Changes to a minibinder against SmbP

The target was the metal-binding protein SmbP from Methylocystaceae.

Target sequence: MKIRKFGLAASLGLAALIGPTLARADDRLDQAIYHVNEAITQGGKLHDAGLLSYHADLALEKAEGLQKFKPNPHMAEAIVHIKAAIEEGQANHTEAATKQAKEALSHLEEASKETAQ

Starting binder sequence: MPELPPEDREELRRLLERLAEALERGDEEEVDRTLEEIEEIAERNGGTYDSDQVPVPLSSEELVRLAKKYDRETRRRIYAAVYGLIPYSDQ

Computed backbone of the complex, before any changes:
Amino acid sequence: MKIRKFGLAASLGLAALIGPTLARADDRLDQAIYHVNEAITQGGKLHDAGLLSYHADLALEKAEGLQKFKPNPHMAEAIVHIKAAIEEGQANHTEAATKQAKEALSHLEEASKETAQ
Amino acid sequence: MPELPPEDREELRRLLERLAEALERGDEEEVDRTLEEIEEIAERNGGTYDSDQVPVPLSSEELVRLAKKYDRETRRRIYAAVYGLIPYSDQ
């Protein structure tokens, strides 16, 4: 029996309920990191450019929103790489897109360290 | 793991085939209507479904190529429908 890709998340439905009620500036950074990781693991490992692009786009929304609120040079770099991942995914270049997503993740983690001080 | 009710699975399968055909034709109005119908079924099933039960008849390459002409919000809706990852409406 294959594990359904979203069924495990549905059985833990509490994660879906906490998103809007816990939304803060730090929550957007955590959400961007989550979606970049999903792009790498779900999209990259499955060689699925659509799934990669979907998660990268959601990450971009969170990162851009946070960058407007609290500009950070690491966030600016992450956004460049997230956009590149989306472009590569739309061209069906999943390996290149995954590489860009991994670069974005590195910058998001640097931004997270600065806000955690 | 909960499975889709058989009626919803059959309807989603038909709708995803209709979505693929509308995408191939570039029929933007039909894409939007079909997405609305898919989203309605998904919402009454918790916003997610096993996309392996209702595979869209498009390769990943065809999907990204056909979705590229749409704006960011519509592309997100197309991908969400194909992968069975539709956000809850009250989010």

All structures and effects on binding described here were computed, not measured.

The first design, with S60G, R76Y and A80I in the binder, was predicted to be a large setback, and the starting sequence remained the running best. Binder Arg76 had formed salt bridges with target Asp57 and Glu61, Ser60 had hydrogen-bonded to the backbone of target Ala49, and Ala80 had rested against target Tyr54. Tyrosine lacks the charge and glycine the hydroxyl, so either loss could have mattered, but the variant could not be placed reliably on the target.

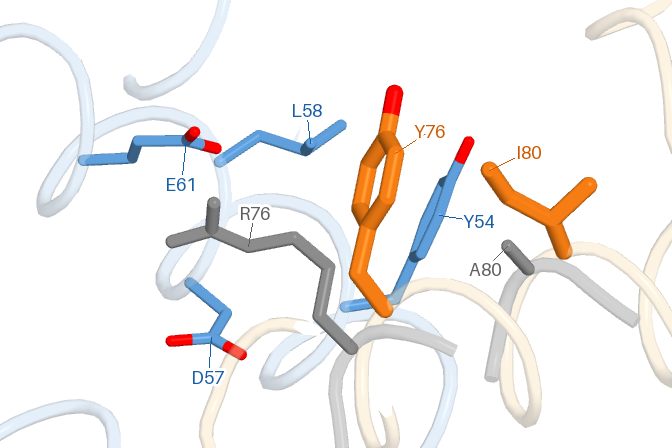
R76Y and A80I near target Tyr54, Asp57, Leu58 and Glu61, with old side chains in gray, new ones in orange and target residues in blue. The close-ups each come from a single predicted structure, whose polar contacts are dashed; some don't hold up in repeat predictions, and the text doesn't count them.

I41V with S89D improved predicted binding, and this design became the running best. Neither position held a steady contact with the target before or after. The binder shifted, however, and its Arg75 took over the salt bridge to target Asp57 from Arg72 and Arg76. The benefit may have come from that repositioning, though the contacts did not show which change caused it.

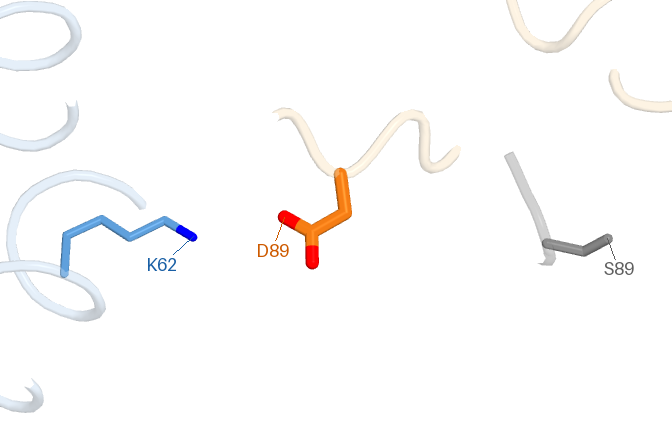
S89D near target Lys62, with the old binder laid onto the new pose.

Versus the running best, a design with A80F and D90N was predicted to bind worse and was dropped. Binder Asp90 had hydrogen-bonded to target His35 and lain against Phe6, whereas the neutral Asn90 found no lasting partner. Phe80, for all its bulk, only grazed target Lys5 and Tyr54. The pose also moved, separating binder Tyr83 from target Asp48 and binder Arg75 from target Asp57, so some of the cost may have been indirect.

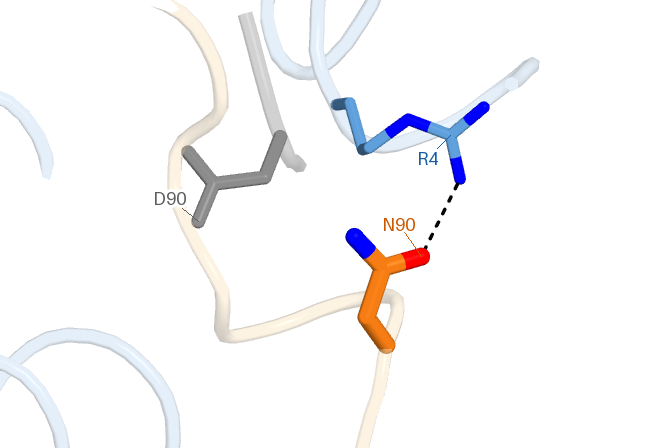
D90N near target Arg4, with the old binder laid onto the new pose.

With A80E and L85V in place, modelled binding was much weaker than for the running best, and neither was kept. Binder Leu85 had leaned on target Tyr54, with Ala80 just brushing the same residue. No dependable pose emerged. Valine may have been too short, or glutamate unwelcome near the target's acidic Asp57 and Glu61.

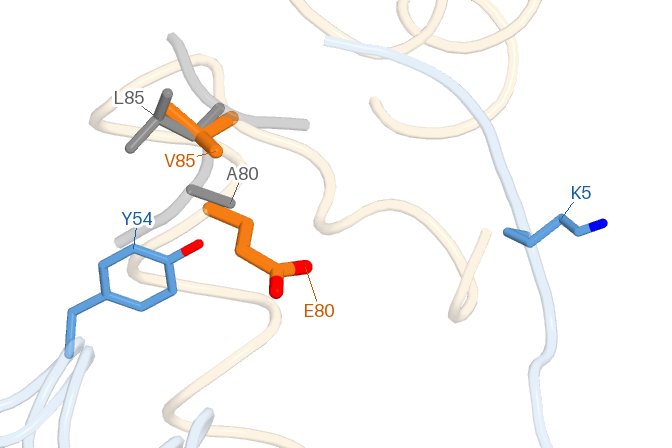
L85V and A80E near target Lys5 and Tyr54.

E11R, A80R and L85K in the binder greatly strengthened predicted binding, and all three were carried forward. Arg11 had no steady contact, and Arg80 and Lys85 only skimmed target Tyr54. The gains appeared elsewhere as the binder resettled: its Tyr83 and Ile86 came against target Tyr54, and its Glu61 hydrogen-bonded to target Asn92. Added positive charge may have suited the acidic stretch of the target, or the new pose may have enclosed Tyr54 better, but no single change could be credited.

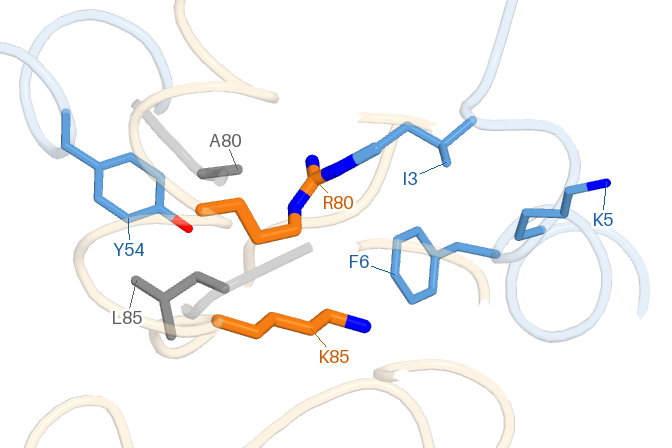
L85K and A80R near target Ile3, Lys5, Phe6 and Tyr54.

Under E73K and Y83F, computed affinity went down sharply, and the running best stood. Binder Glu73 had no regular partner on the target. Tyr83, by contrast, had sat against target Gly50, Leu51 and Tyr54 while hydrogen-bonding to Asp48 and the Leu51 backbone. Phenylalanine keeps the ring but lacks the hydroxyl, which made Y83F the likelier culprit, although there was no trustworthy complex to check this against.

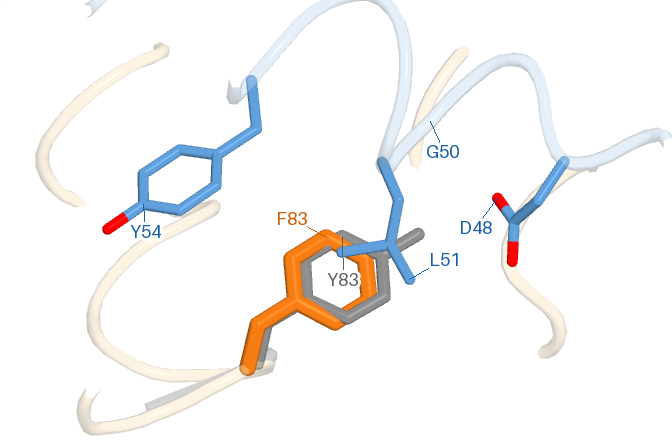
Y83F near target Asp48, Gly50, Leu51 and Tyr54.

The combination of E43Y, R76M and D89M was expected to be a major setback and was discarded. In the running best, binder Arg76 paired with target Glu61, and Asp89 had by now settled against target Tyr54 and Leu58, with a hydrogen bond to the tyrosine. Binder Glu43 made no steady contact. The variant's placement was uncertain, but methionine could not be expected to replace either polar interaction.

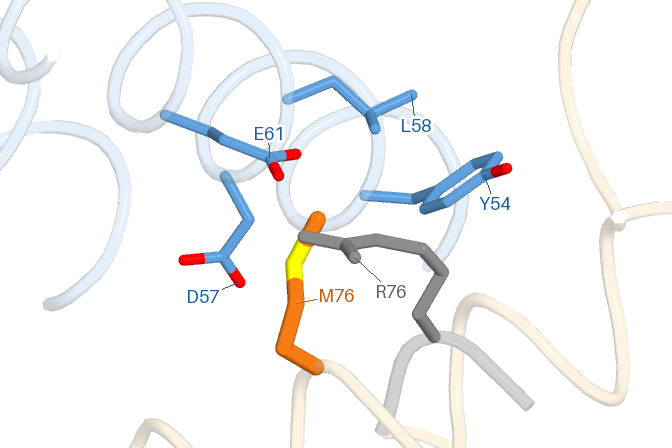
R76M near target Tyr54, Asp57, Leu58 and Glu61.

A42L with E43D impaired modelled binding, so the pair was left behind. Both positions lay in the binder's second helix and engaged the target in neither version. Even so, hydrogen bonds from binder Tyr83 to target Asp48 and from binder Asp89 to target Tyr54 disappeared, while the backbone of the binder's tail gained bonds to target His35 and Lys62. A larger leucine or a less helix-friendly aspartate might have disturbed the interface from a distance.

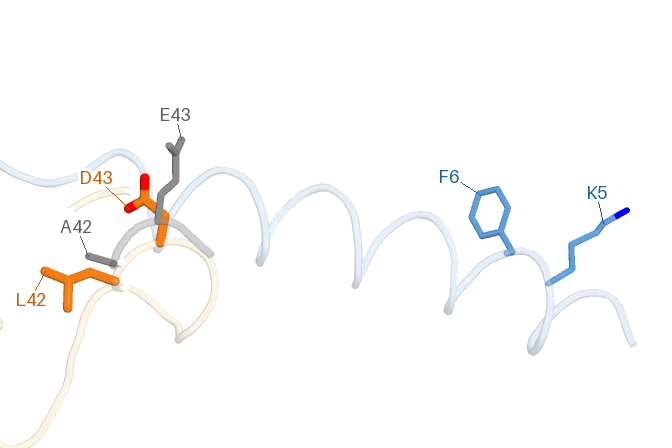
E43D and A42L, shown with target Lys5 and Phe6.

Against the running best, the design carrying R76K and Y79S was expected to bind far worse and was not retained. Both changes fell in the binder's fourth helix, where Tyr79 had covered target Ser53 and Tyr54, and Arg76 had reached target Leu58 and Glu61. No convincing pose was found. Serine would remove most of the tyrosine's packing surface, and lysine, though still positive, has less reach and different hydrogen-bonding geometry than arginine.

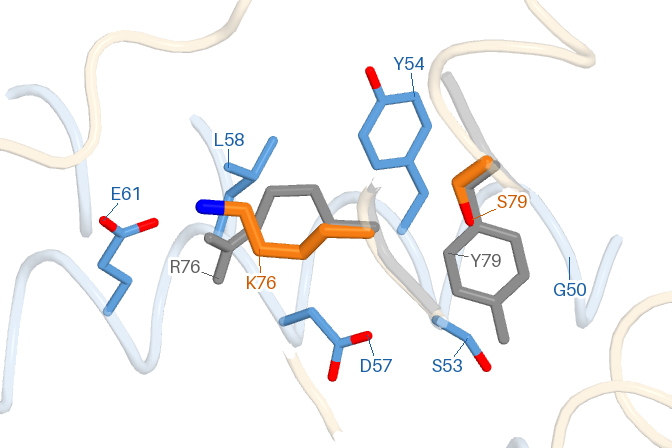
Y79S and R76K laid onto the earlier pose, near target Ser53, Tyr54, Leu58 and Glu61.

With R72M and R80Y in place, predicted binding was far weaker, and the running best was unchanged. Binder Arg72 had stretched along target Asp57 and Leu60 to form a salt bridge with Glu64, while Arg80 had made only glancing contact with target Tyr54. Methionine can mimic arginine's greasy stem but not its charged tip. That was a plausible cause, though the variant had no reliable pose and had also lost the charge at position 80.

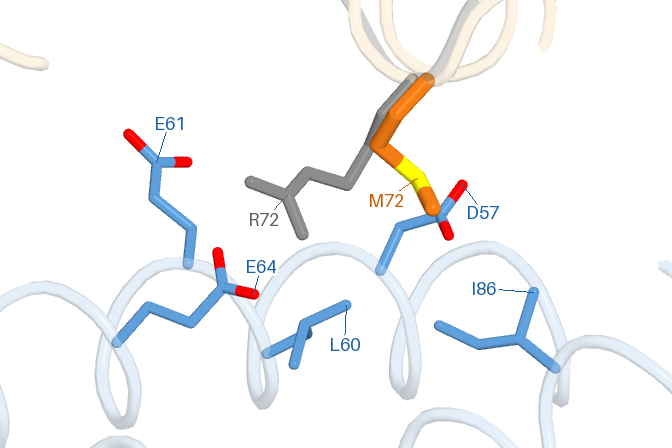
R72M laid onto the earlier pose, near target Asp57, Leu60, Glu61 and Glu64.

The loop changes S51A and P57G in the binder strengthened modelled binding, giving a new running best. Neither position touched the target steadily before or after, and the contacts did not explain the gain. Replacing a rigid proline with glycine might have let the loop before the third helix relax, but that remained a guess.

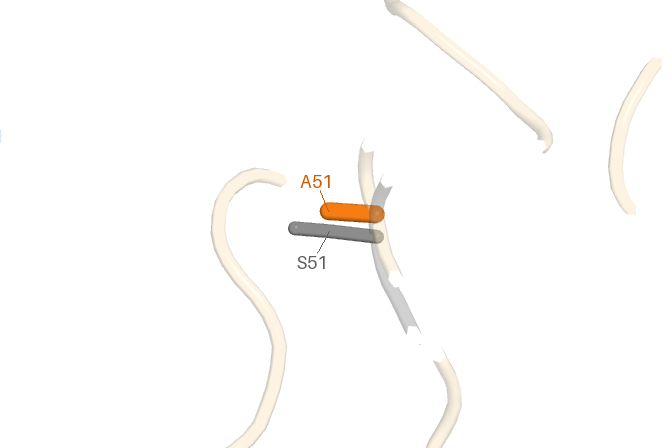
S51A, with no target residue close enough to be drawn.

Under R72Y and Y79M, expected affinity fell steeply, and the design was set aside. Binder Arg72 had been bridging to both Glu61 and Glu64 of the target, a job that a neutral tyrosine cannot do. Methionine at 79 offered a flexible chain where a flat ring had met target Ser53 and Tyr54. With no well-defined complex, either explanation remained open.

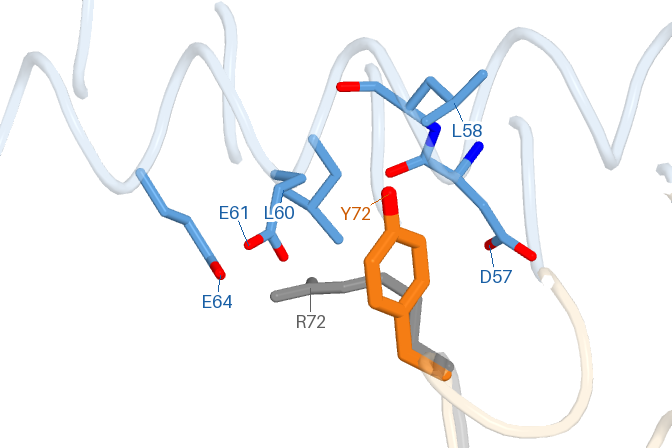
R72Y laid onto the earlier pose, near target Asp57, Leu60, Glu61 and Glu64.

R75K together with Y88S was predicted to be a large step backward and was not carried on. Binder Arg75 had paired with target Asp57, and Tyr88 in the tail had rested on target Gln31 and Tyr34, its backbone bonded to Lys62. The variant could not be positioned with confidence. Serine could in principle keep the backbone bond but not the ring's packing, and lysine may have been a poorer partner for the aspartate.

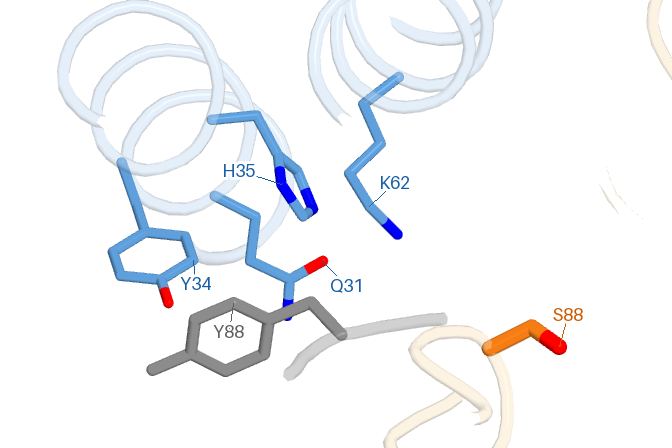
Y88S laid onto the earlier pose, near target Gln31, Tyr34, His35 and Lys62.

I86A with Y88F made little difference to predicted binding, and the running best was retained. Binder Phe88 kept the tyrosine's contacts with target Gln31, Tyr34 and Lys62, suggesting that the hydroxyl was dispensable here. Ala86 lost the isoleucine's hold on target His55 and Leu58 but stayed against Tyr54 and added a backbone hydrogen bond to it. Elsewhere, binder Arg72 replaced Arg75 in the salt bridge to target Asp57, and gains and losses seemed to cancel.

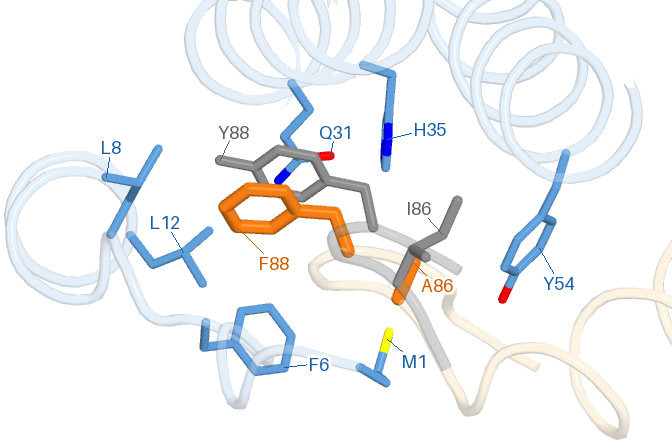
Y88F and I86A with target residues including Gln31, His35 and Tyr54, the old binder laid onto the new pose.

Compared with the running best, a design with R76M, Y79Q and D89E was computed to bind much worse and was rejected. Binder Met76 lay against target Asp57 and Leu58 but brought no charge, and Gln79 kept contact with target Tyr54 while losing Ser53. Glu89, only one methylene longer than aspartate, gave up target Tyr54 and Leu58 for a faint contact with Gln31. The binder's third helix also lost contacts with target Ala49 and Gln90, so the damage appeared widespread.

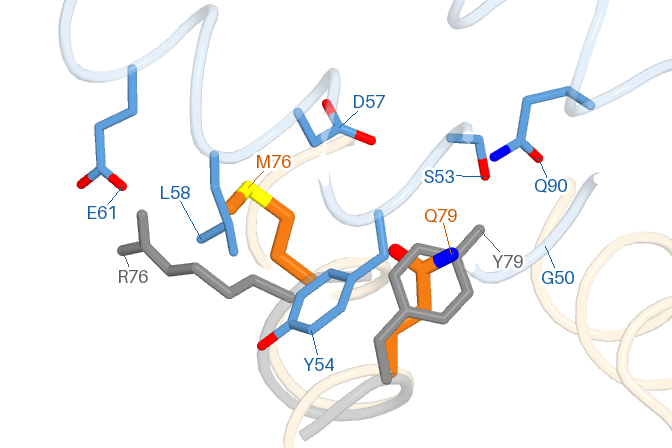
Y79Q and R76M near target Ser53, Tyr54, Asp57, Leu58 and Glu61.

With R76Y and I86L in place, binding was predicted to be much weaker than for the running best, which stood. Binder Arg76 had lain against target Leu58, but Tyr76 found no stable partner. Leu86 reached only target Tyr54, where isoleucine had also met His55 and Leu58. The pose shifted, breaking the hydrogen bonds from binder Tyr83 to the target's Leu51 backbone and from binder Asp89 to target Tyr54. Since alanine had been tolerated at 86, at least alongside Y88F, suspicion fell more on R76Y.

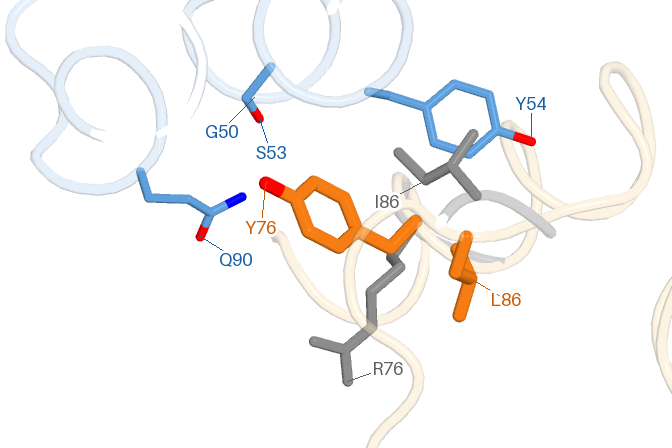
I86L and R76Y with target Gly50, Ser53, Tyr54 and Gln90, the old binder laid onto the new pose.

R75V and Y79N in the binder's fourth helix greatly weakened modelled binding and were not adopted. No credible pose was obtained. Valine could not have kept Arg75's salt bridge to target Asp57, and the small, polar asparagine was presumably a poor substitute for the ring against target Ser53 and Tyr54.

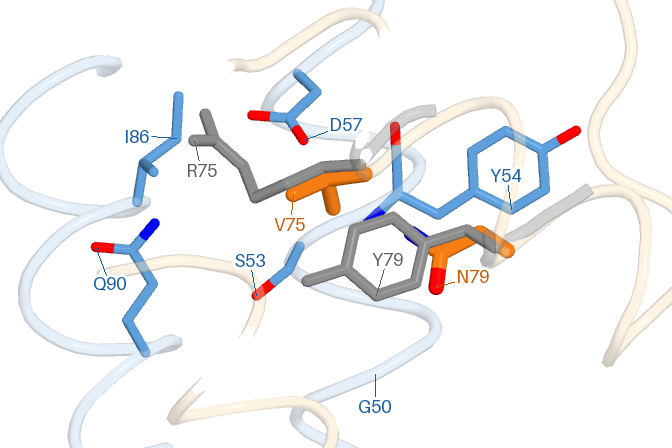
Y79N and R75V laid onto the earlier pose, near target Gly50, Ser53, Tyr54 and Asp57.

The best design overall carried E11R, I41V, S51A, P57G, A80R, L85K and S89D. It had a confidently modelled interface and was predicted to bind far better than the start.

Final binder sequence: MPELPPEDRERLRRLLERLAEALERGDEEEVDRTLEEIEEVAERNGGTYDADQVPVGLSSEELVRLAKKYDRETRRRIYRAVYGKIPYDDQ

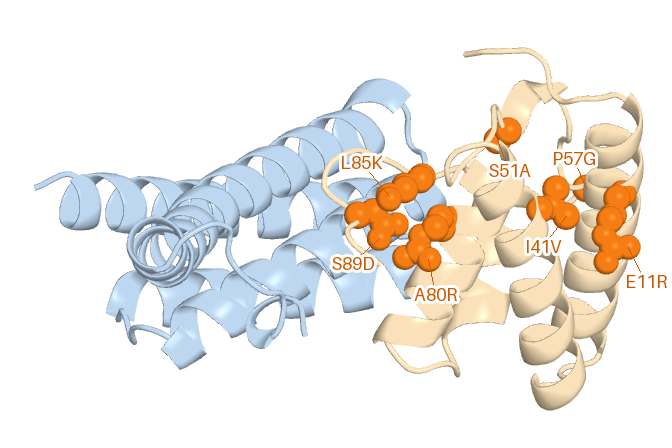
The whole final complex, with the target in pale blue, the binder in pale orange and side chains that differ from the start as orange spheres.

The predictions favored a binder that surrounded target Tyr54 and met the neighboring acidic residues with arginines. On the binder's fourth helix, that meant Tyr79 against target Ser53 and Tyr54, Tyr83 with its hydroxyl available to target Asp48, Arg72 paired with target Glu61 and Glu64, Arg75 paired with target Asp57, and Arg76 along target Leu58. On the third helix, polar Ser60 and Glu61 supplied hydrogen bonds around target Ala49 and Asn92, with Val64 and Lys68 against target Gln90. The binder's tail did best with an aromatic ring at 88, a short aspartate at 89 and Asp90 beside target Lys62, while position 86 appeared more forgiving.

The predicted gains came from changes around this core that left its side chains intact, including the set that put positive residues at binder positions 80 and 85. What the predictions disfavored, always in combination with other changes, was placing a bulky hydrophobic, aromatic or acidic residue at 80, removing the hydroxyl at 83 or the ring at 79 or 88, replacing the aspartates at 89 and 90, and exchanging the arginines at 72, 75 or 76, even for lysine at the latter two.